Mutations at the interface of a nanobody with the UPF0235 protein ENJ84_07720

The surface that the nanobody covers on the bacterial UPF0235 protein ENJ84_07720 comprises the N-terminal segment, a strand with its adjoining loop, and a short helix leading into the C-terminal tail.

Target sequence: MEKHYEWIGNDLVLKIRTVPRASRDHVGQLVGDRIKIHITAPPVEGKANKYLRKFLSKQFKVAPSNITLLSGETHRDKRLKIPAPQKIPEPFFIQKHH

Starting nanobody: QVQLQESGGGLVQAGGSLRLSCAASGTTLSINPMGWYRQAPGKERELVAGILSPRSTNYADSVKGRFTISRDNAKNTVYLQMNSLKPEDTAVYYCAVYAPDPGDDGEGKMYWGQGTQVTVSS

Nothing here is measured in a laboratory: all structures are computed, and each effect is judged from the modelled interface. Numbering runs sequentially along each chain and follows no antibody scheme. Every mutation is in the nanobody, and each mutant is built from and compared with the reference, the best design so far.

The first mutant combines S53T and N58D in CDR2. S53 has no steady contact, whereas N58 hydrogen-bonds to target Y5, Q95 and the backbone of F93. Predicted binding is reduced. T53 only grazes the target, while D58 keeps the Y5 bond and forms a salt bridge with target K3 but loses the other two bonds. Aspartate lacks the amide's hydrogen-bond donor, and the new charge pair apparently does not compensate.

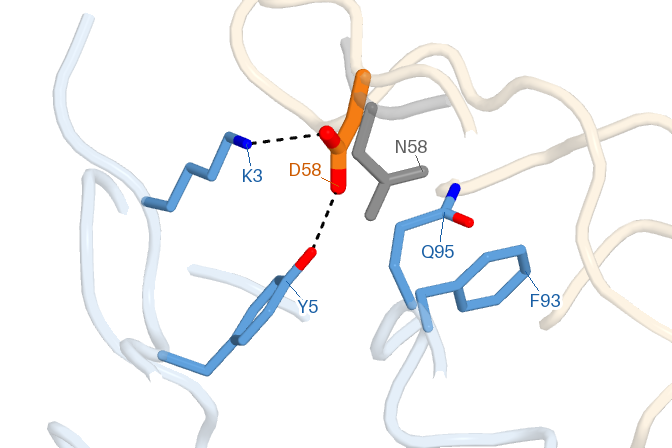
N58D beside target K3, Y5, F93 and Q95, with the old side chain gray, the new one orange and target residues blue. In every panel, a dashed line is a polar contact in that particular model; only those that persist from model to model count as bonds in the text.

S56E and N58Y in CDR2 are next paired with A99H in CDR3. S56 brushes target K3, N58 makes its three hydrogen bonds, and A99 has no stable partner. Predicted affinity falls sharply, and the complex cannot be modelled reliably. A tyrosine ring probably cannot reproduce the compact amide's bonding, although all three mutations may contribute.

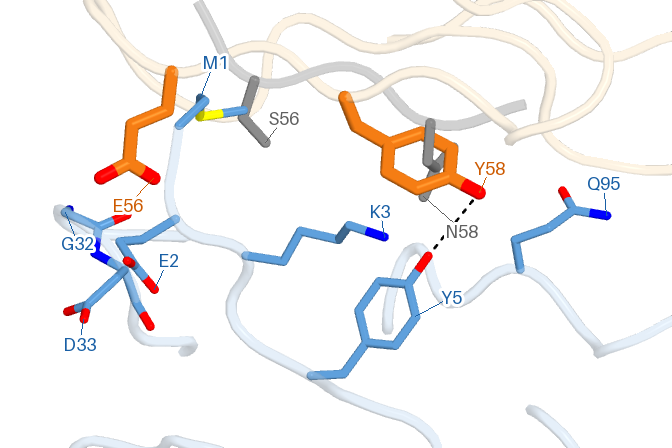
N58Y and S56E near target K3, Y5 and Q95.

E107N and M110V both alter CDR3. E107 forms a salt bridge with target R24 and contacts H26, while M110 lies against target E90, P91 and F93. The mutant is predicted to bind far more weakly and has no dependable pose. The salt bridge is no longer possible, and a short, branched valine may fail to fill the space occupied by methionine.

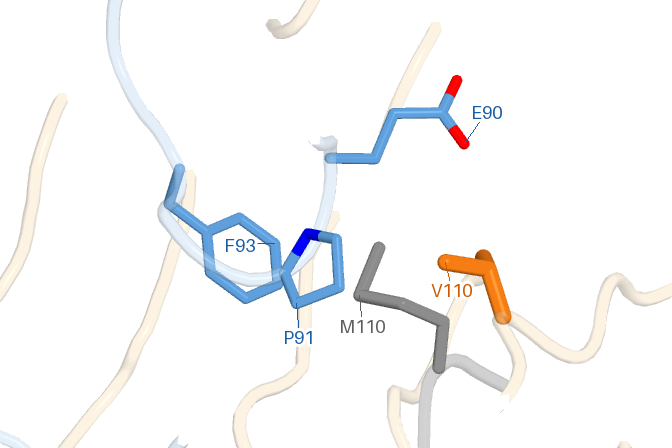
M110V with target E90, P91 and F93.

I31N and G35Y in CDR1 accompany L52R in CDR2. I31 and G35 lightly touch target Q29 and F93, respectively, and L52 rests on target L30 and F93. The combination is predicted to be very harmful, leaving the binding mode uncertain. Plausibly, arginine brings charge into a hydrophobic contact while tyrosine crowds F93.

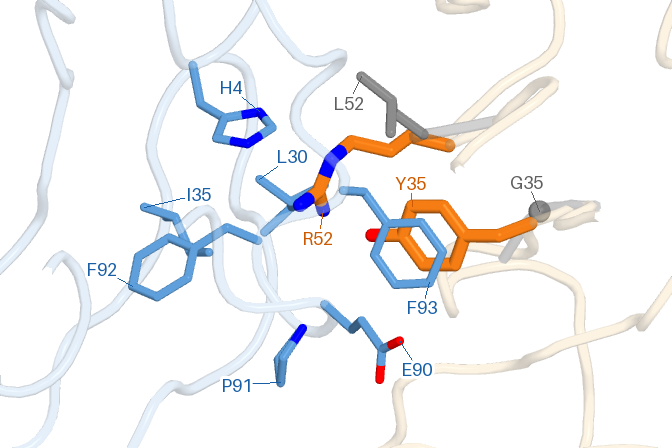
L52R and G35Y superposed on the reference pose, near target L30 and F93.

Another mutant carries G35M, Y98F and A99Q. G35 skirts target F93 and A99 makes no lasting contact, but Y98 in CDR3 hydrogen-bonds to the backbone of target V27 and packs against V27, P91 and F93. Predicted binding is greatly reduced, with no trustworthy pose. Phenylalanine lacks the hydroxyl available for that bond, and added bulk at 35 could compound the loss.

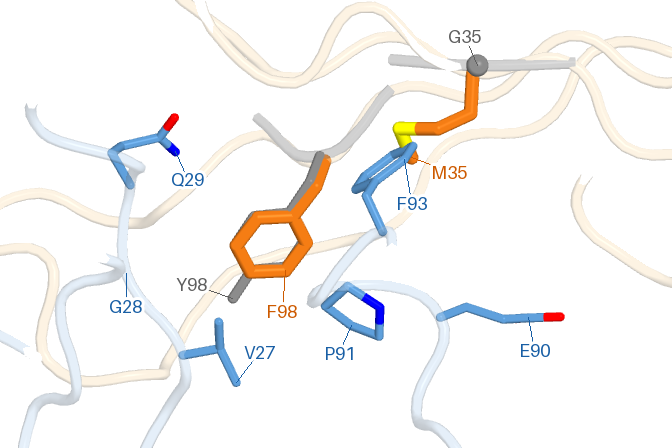
Y98F and G35M superposed on the reference pose, near target V27, P91 and F93.

G106Y and E107P change adjacent CDR3 residues. G106 grazes target H26 and H38, and E107 pairs with target R24 and bonds through its backbone to H26. This mutant is predicted to bind more tightly and becomes the reference. P107 packs against R24 and H26, while Y106 only brushes R24. Elsewhere, nanobody T57 gains a backbone hydrogen bond to target K3, and nanobody Y37 leaves target E90. The salt bridge is thus dispensable here, perhaps because proline and the loss of a glycine stiffen the loop in a suitable shape.

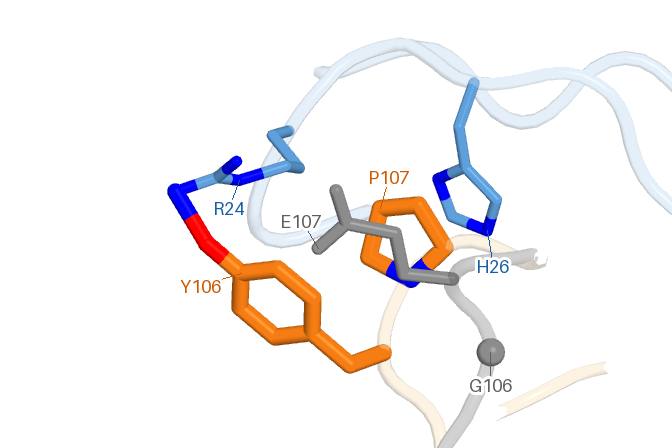
G106Y and E107P with target R24 and H26, the earlier nanobody superposed on the mutant's pose.

S56E is then combined with P100K in CDR3. S56 lies at the edge of target E2 and K3, and P100 at the edge of target Q29. Predicted affinity falls. E56 hydrogen-bonds to target H4, but K100 finds no steady partner, and nanobody P33 and T57 lose their contacts with target L30 and K3, respectively. Charged side chains may pay more to shed water at these sites than they recover.

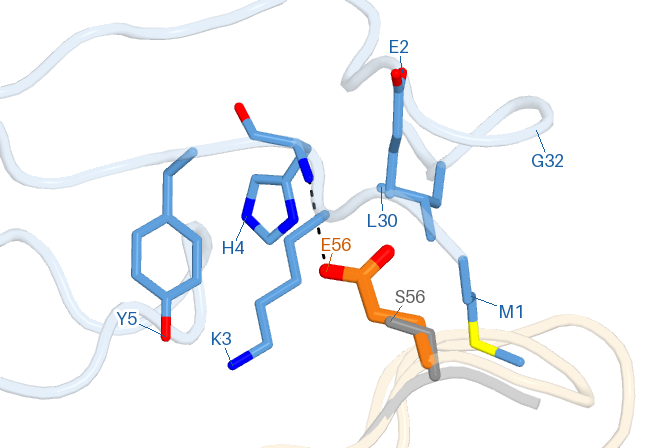
S56E beside target E2, K3 and H4.

P33W in CDR1 comes with G50Y and Y59S in CDR2. P33 sits against target L30 and F93, while G50 and Y59 make glancing contact with target Q95. Much weaker binding is predicted, and no convincing complex emerges. Two large rings in place of small residues probably obstruct the approach to the target.

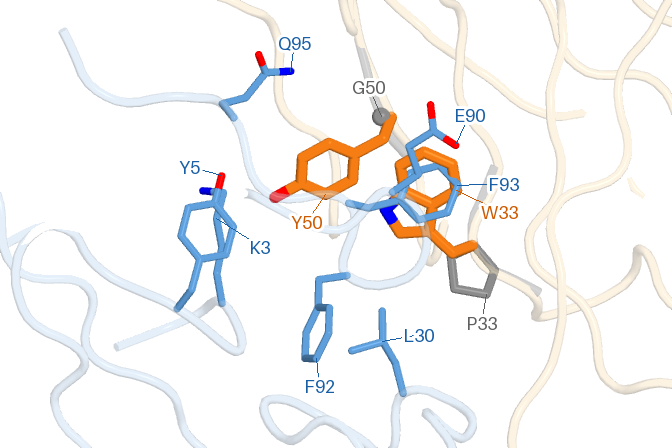
P33W and G50Y superposed on the reference pose, near target L30, F93 and Q95.

Within CDR3, A99G and G108I replace residues that only skim the target, A99 at Q29 and G108 at H26 and V27. The pair is predicted to be strongly harmful, and the pose becomes unreliable. Such slight contacts do not explain the result, though the loop may need glycine's backbone freedom at 108.

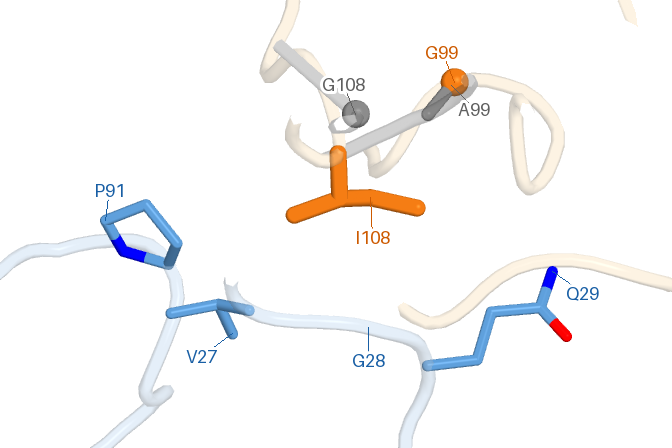
G108I and A99G near target V27, G28, Q29 and P91.

I31L and G35K alter CDR1, where I31 brushes target Q29 and G35 brushes target F93. Predicted affinity drops steeply, without a credible pose. Since I31L is conservative, lysine is the likelier cause, and like tyrosine and methionine it may be too large for the space beside F93.

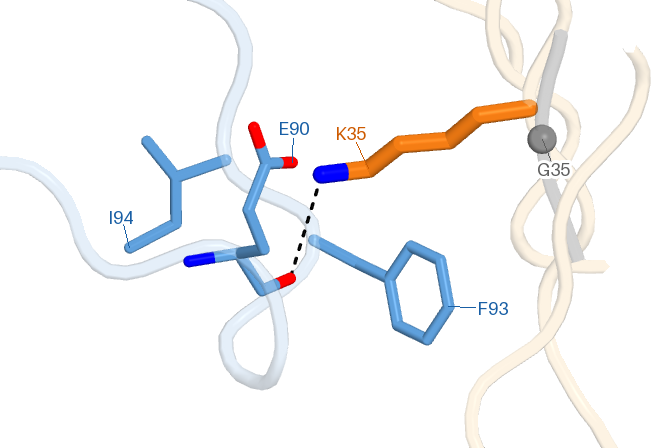
G35K near target E90, F93 and I94.

P107Y and M110F place aromatic rings in CDR3, where P107 meets target R24 and H26 and M110 meets target E90, P91 and F93. The mutant is predicted to bind much more weakly and cannot be placed with confidence. Tyrosine removes proline's backbone restraint, and phenylalanine, like valine, may fit less well than flexible methionine.

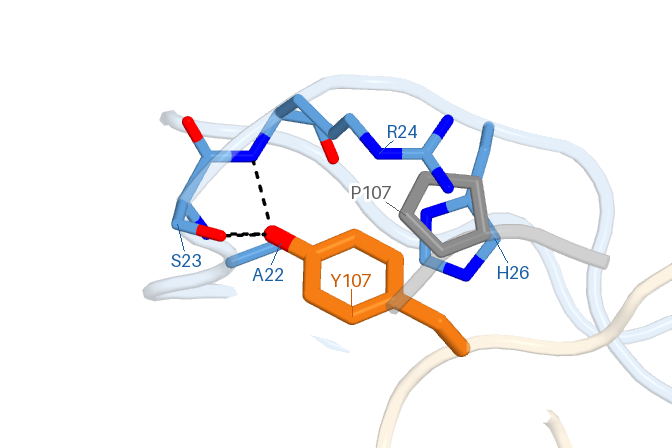
P107Y beside target S23, R24 and H26.

P33L is tested with N58Y. P33 contacts target L30 and F93, and N58 bridges target Y5, F93 and Q95. Predicted binding is severely reduced, and the geometry of the complex is uncertain. Loss of the amide again offers an explanation, although leucine at 33 could also disturb CDR1.

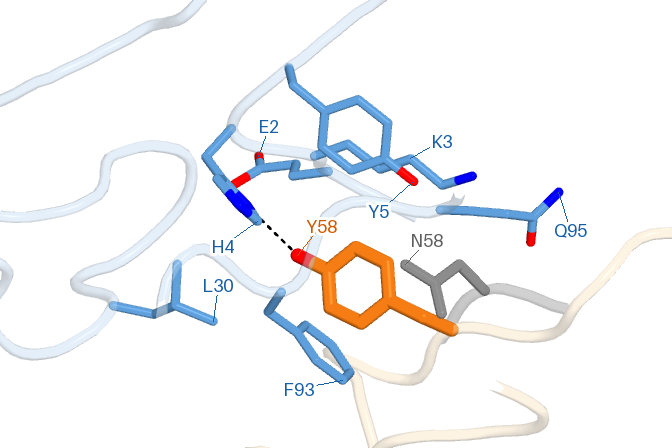
N58Y among target K3, Y5, F93 and Q95.

N32H in CDR1 joins Y98I and Y106D in CDR3. N32 hydrogen-bonds to target Q29, Y98 bonds to the target V27 backbone and packs against V27 and P91, and Y106 grazes target R24. Predicted affinity falls a long way. H32 preserves the Q29 bond, but I98 touches P91 and F93 without holding V27, and D106 has no steady contact. Nanobody Y37 regains target E90, while the target contacts of T57 with K3 and P107 with R24 lapse, as does the N58 bond to Q95. As with phenylalanine, the missing hydroxyl at 98 is a plausible cause.

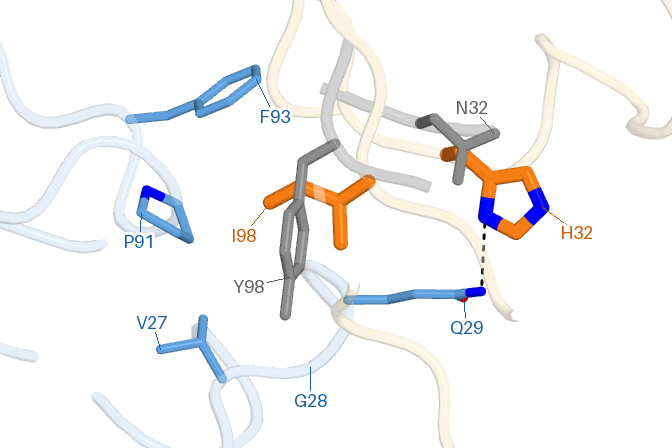
Y98I and N32H with target V27, Q29, P91 and F93.

M34T in CDR1 is combined with D104G and D105Y in CDR3. M34 lightly touches target F93, and neither aspartate has a stable contact. Predicted binding is improved, making this mutant the reference. T34 still only grazes F93, and G104 and Y105 remain without steady partners. Nanobody N58 gains packing against target K3, while N32 loses its bond to target Q29. These contacts hardly explain the gain, which might reflect altered conformational preferences in a less acidic CDR3.

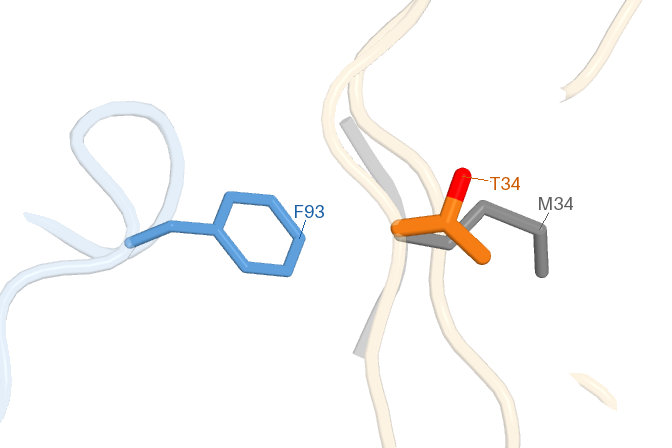
M34T beside target F93.

G35K is next paired with N58S. G35 borders target F93, and N58 packs against target K3 and Q95 while bonding to Y5, F93 and Q95. The mutations are predicted to be very harmful together, and no reliable pose is found. Serine is probably too short to span the asparagine's partners, and lysine may again crowd F93.

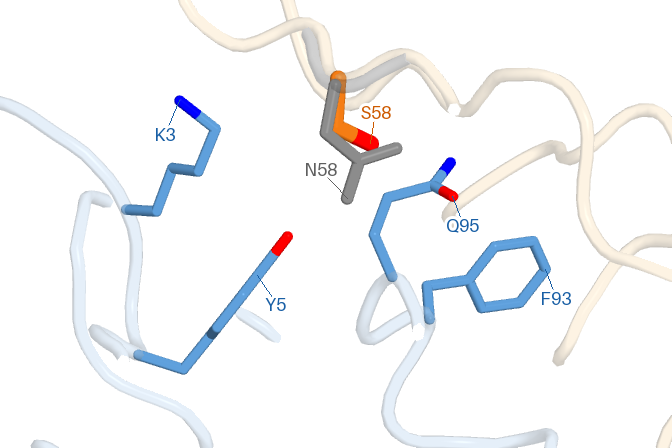
N58S superposed on the reference pose, with target K3, Y5, F93 and Q95.

L52A and N58T alter CDR2, where L52 rests on target F93 and N58 holds its hydrogen-bond network. Far weaker binding is predicted. A52 touches target L30 instead of F93, and T58 retains only the bond to target Y5. Nanobody T57 and Y106 also lose contacts with target K3 and G28, respectively. Both new side chains seem too short to reach the target's tail.

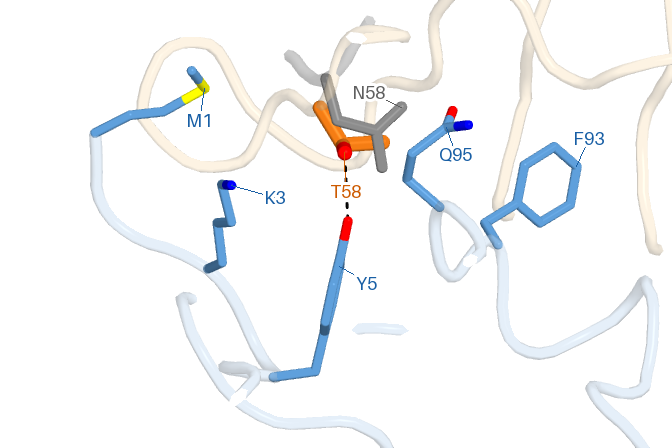
N58T with target K3, Y5, F93 and Q95.

L52Q and Y105S replace the leucine against target F93 and a tyrosine with no steady contact. Predicted affinity falls. Q52 lies against target H4 and L30, and S105 has no partner. Nanobody L47 and S56 gain contacts with target I94 and E2, respectively, but T57 and N58 lose target K3, and N58 trades its bond to target Y5 for packing. Like arginine and alanine, glutamine probably covers the F93 ring less well than leucine.

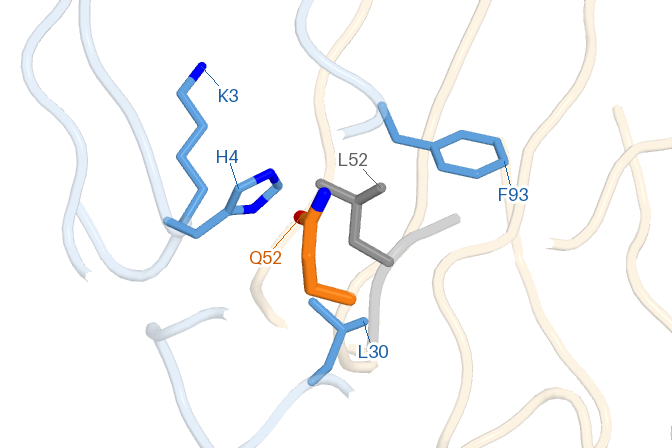
L52Q near target H4, L30 and F93.

S56L and P100L introduce leucines into CDR2 and CDR3. S56 brushes target E2 and K3, and P100 has no lasting contact. The mutant is predicted to bind more tightly and becomes the reference. L56 packs against target M1 and K3, and L100 against target G28 and Q29. The nanobody's G104 backbone now hydrogen-bonds to target H26 and H38, and Y105 meets target R21. Nanobody P33, T57 and Y106 give up contacts with target L30, K3 and H26, respectively. The leucines probably bury surface that the charged replacements could not, and removing proline may let CDR3 settle against the target.

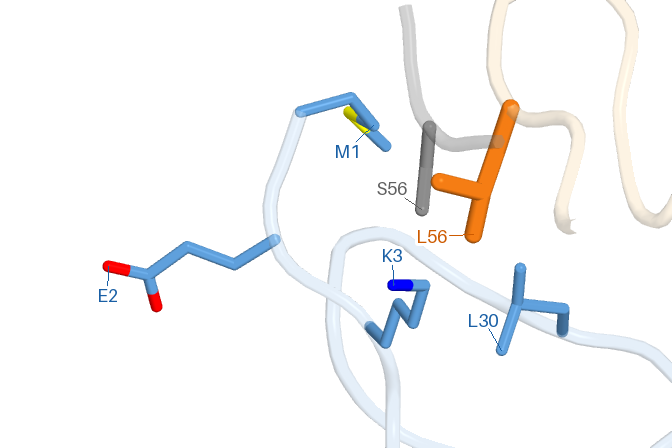
S56L with target M1, E2, K3 and L30.

This reference is the best design overall, carrying M34T, S56L, P100L, D104G, D105Y, G106Y and E107P. It is predicted to bind far more tightly than the starting nanobody, with a confidently modelled interface.

Final nanobody: QVQLQESGGGLVQAGGSLRLSCAASGTTLSINPTGWYRQAPGKERELVAGILSPRLTNYADSVKGRFTISRDNAKNTVYLQMNSLKPEDTAVYYCAVYALDPGGYYPGKMYWGQGTQVTVSS

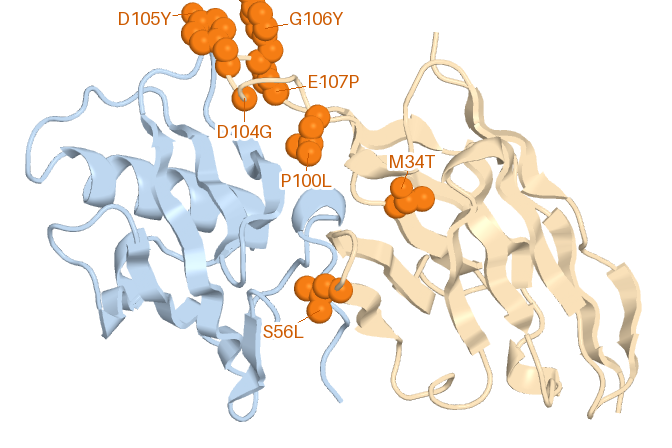
The final complex, with the target pale blue, the nanobody pale orange and side chains that differ from the start as orange spheres.

The predictions favor a nanobody that surrounds target F93 with well-fitted hydrophobic residues, namely P33, L47, L52 and M110. They also favor two precise polar groups: the N58 amide linking target Y5, F93 and Q95, and the Y98 residue, most likely through its hydroxyl, bonding to the target V27 backbone. Framework residues support this core, with Y37 and W112 against target E90, E44 paired with K96, and the A60 backbone bonded to Q95. At the margins, the preference is for leucines at 56 and 100 and a less acidic CDR3 tip, in which G104, Y105, Y106 and P107 follow the target from R21 to H26.

The predictions argue against bulk at nanobody positions 33, 35, 50 and 108, polar or very short side chains at 52, charge at 56 and 100, and replacement of N58, Y98 or M110. Because every mutant carries several mutations, these preferences for single positions remain inferences.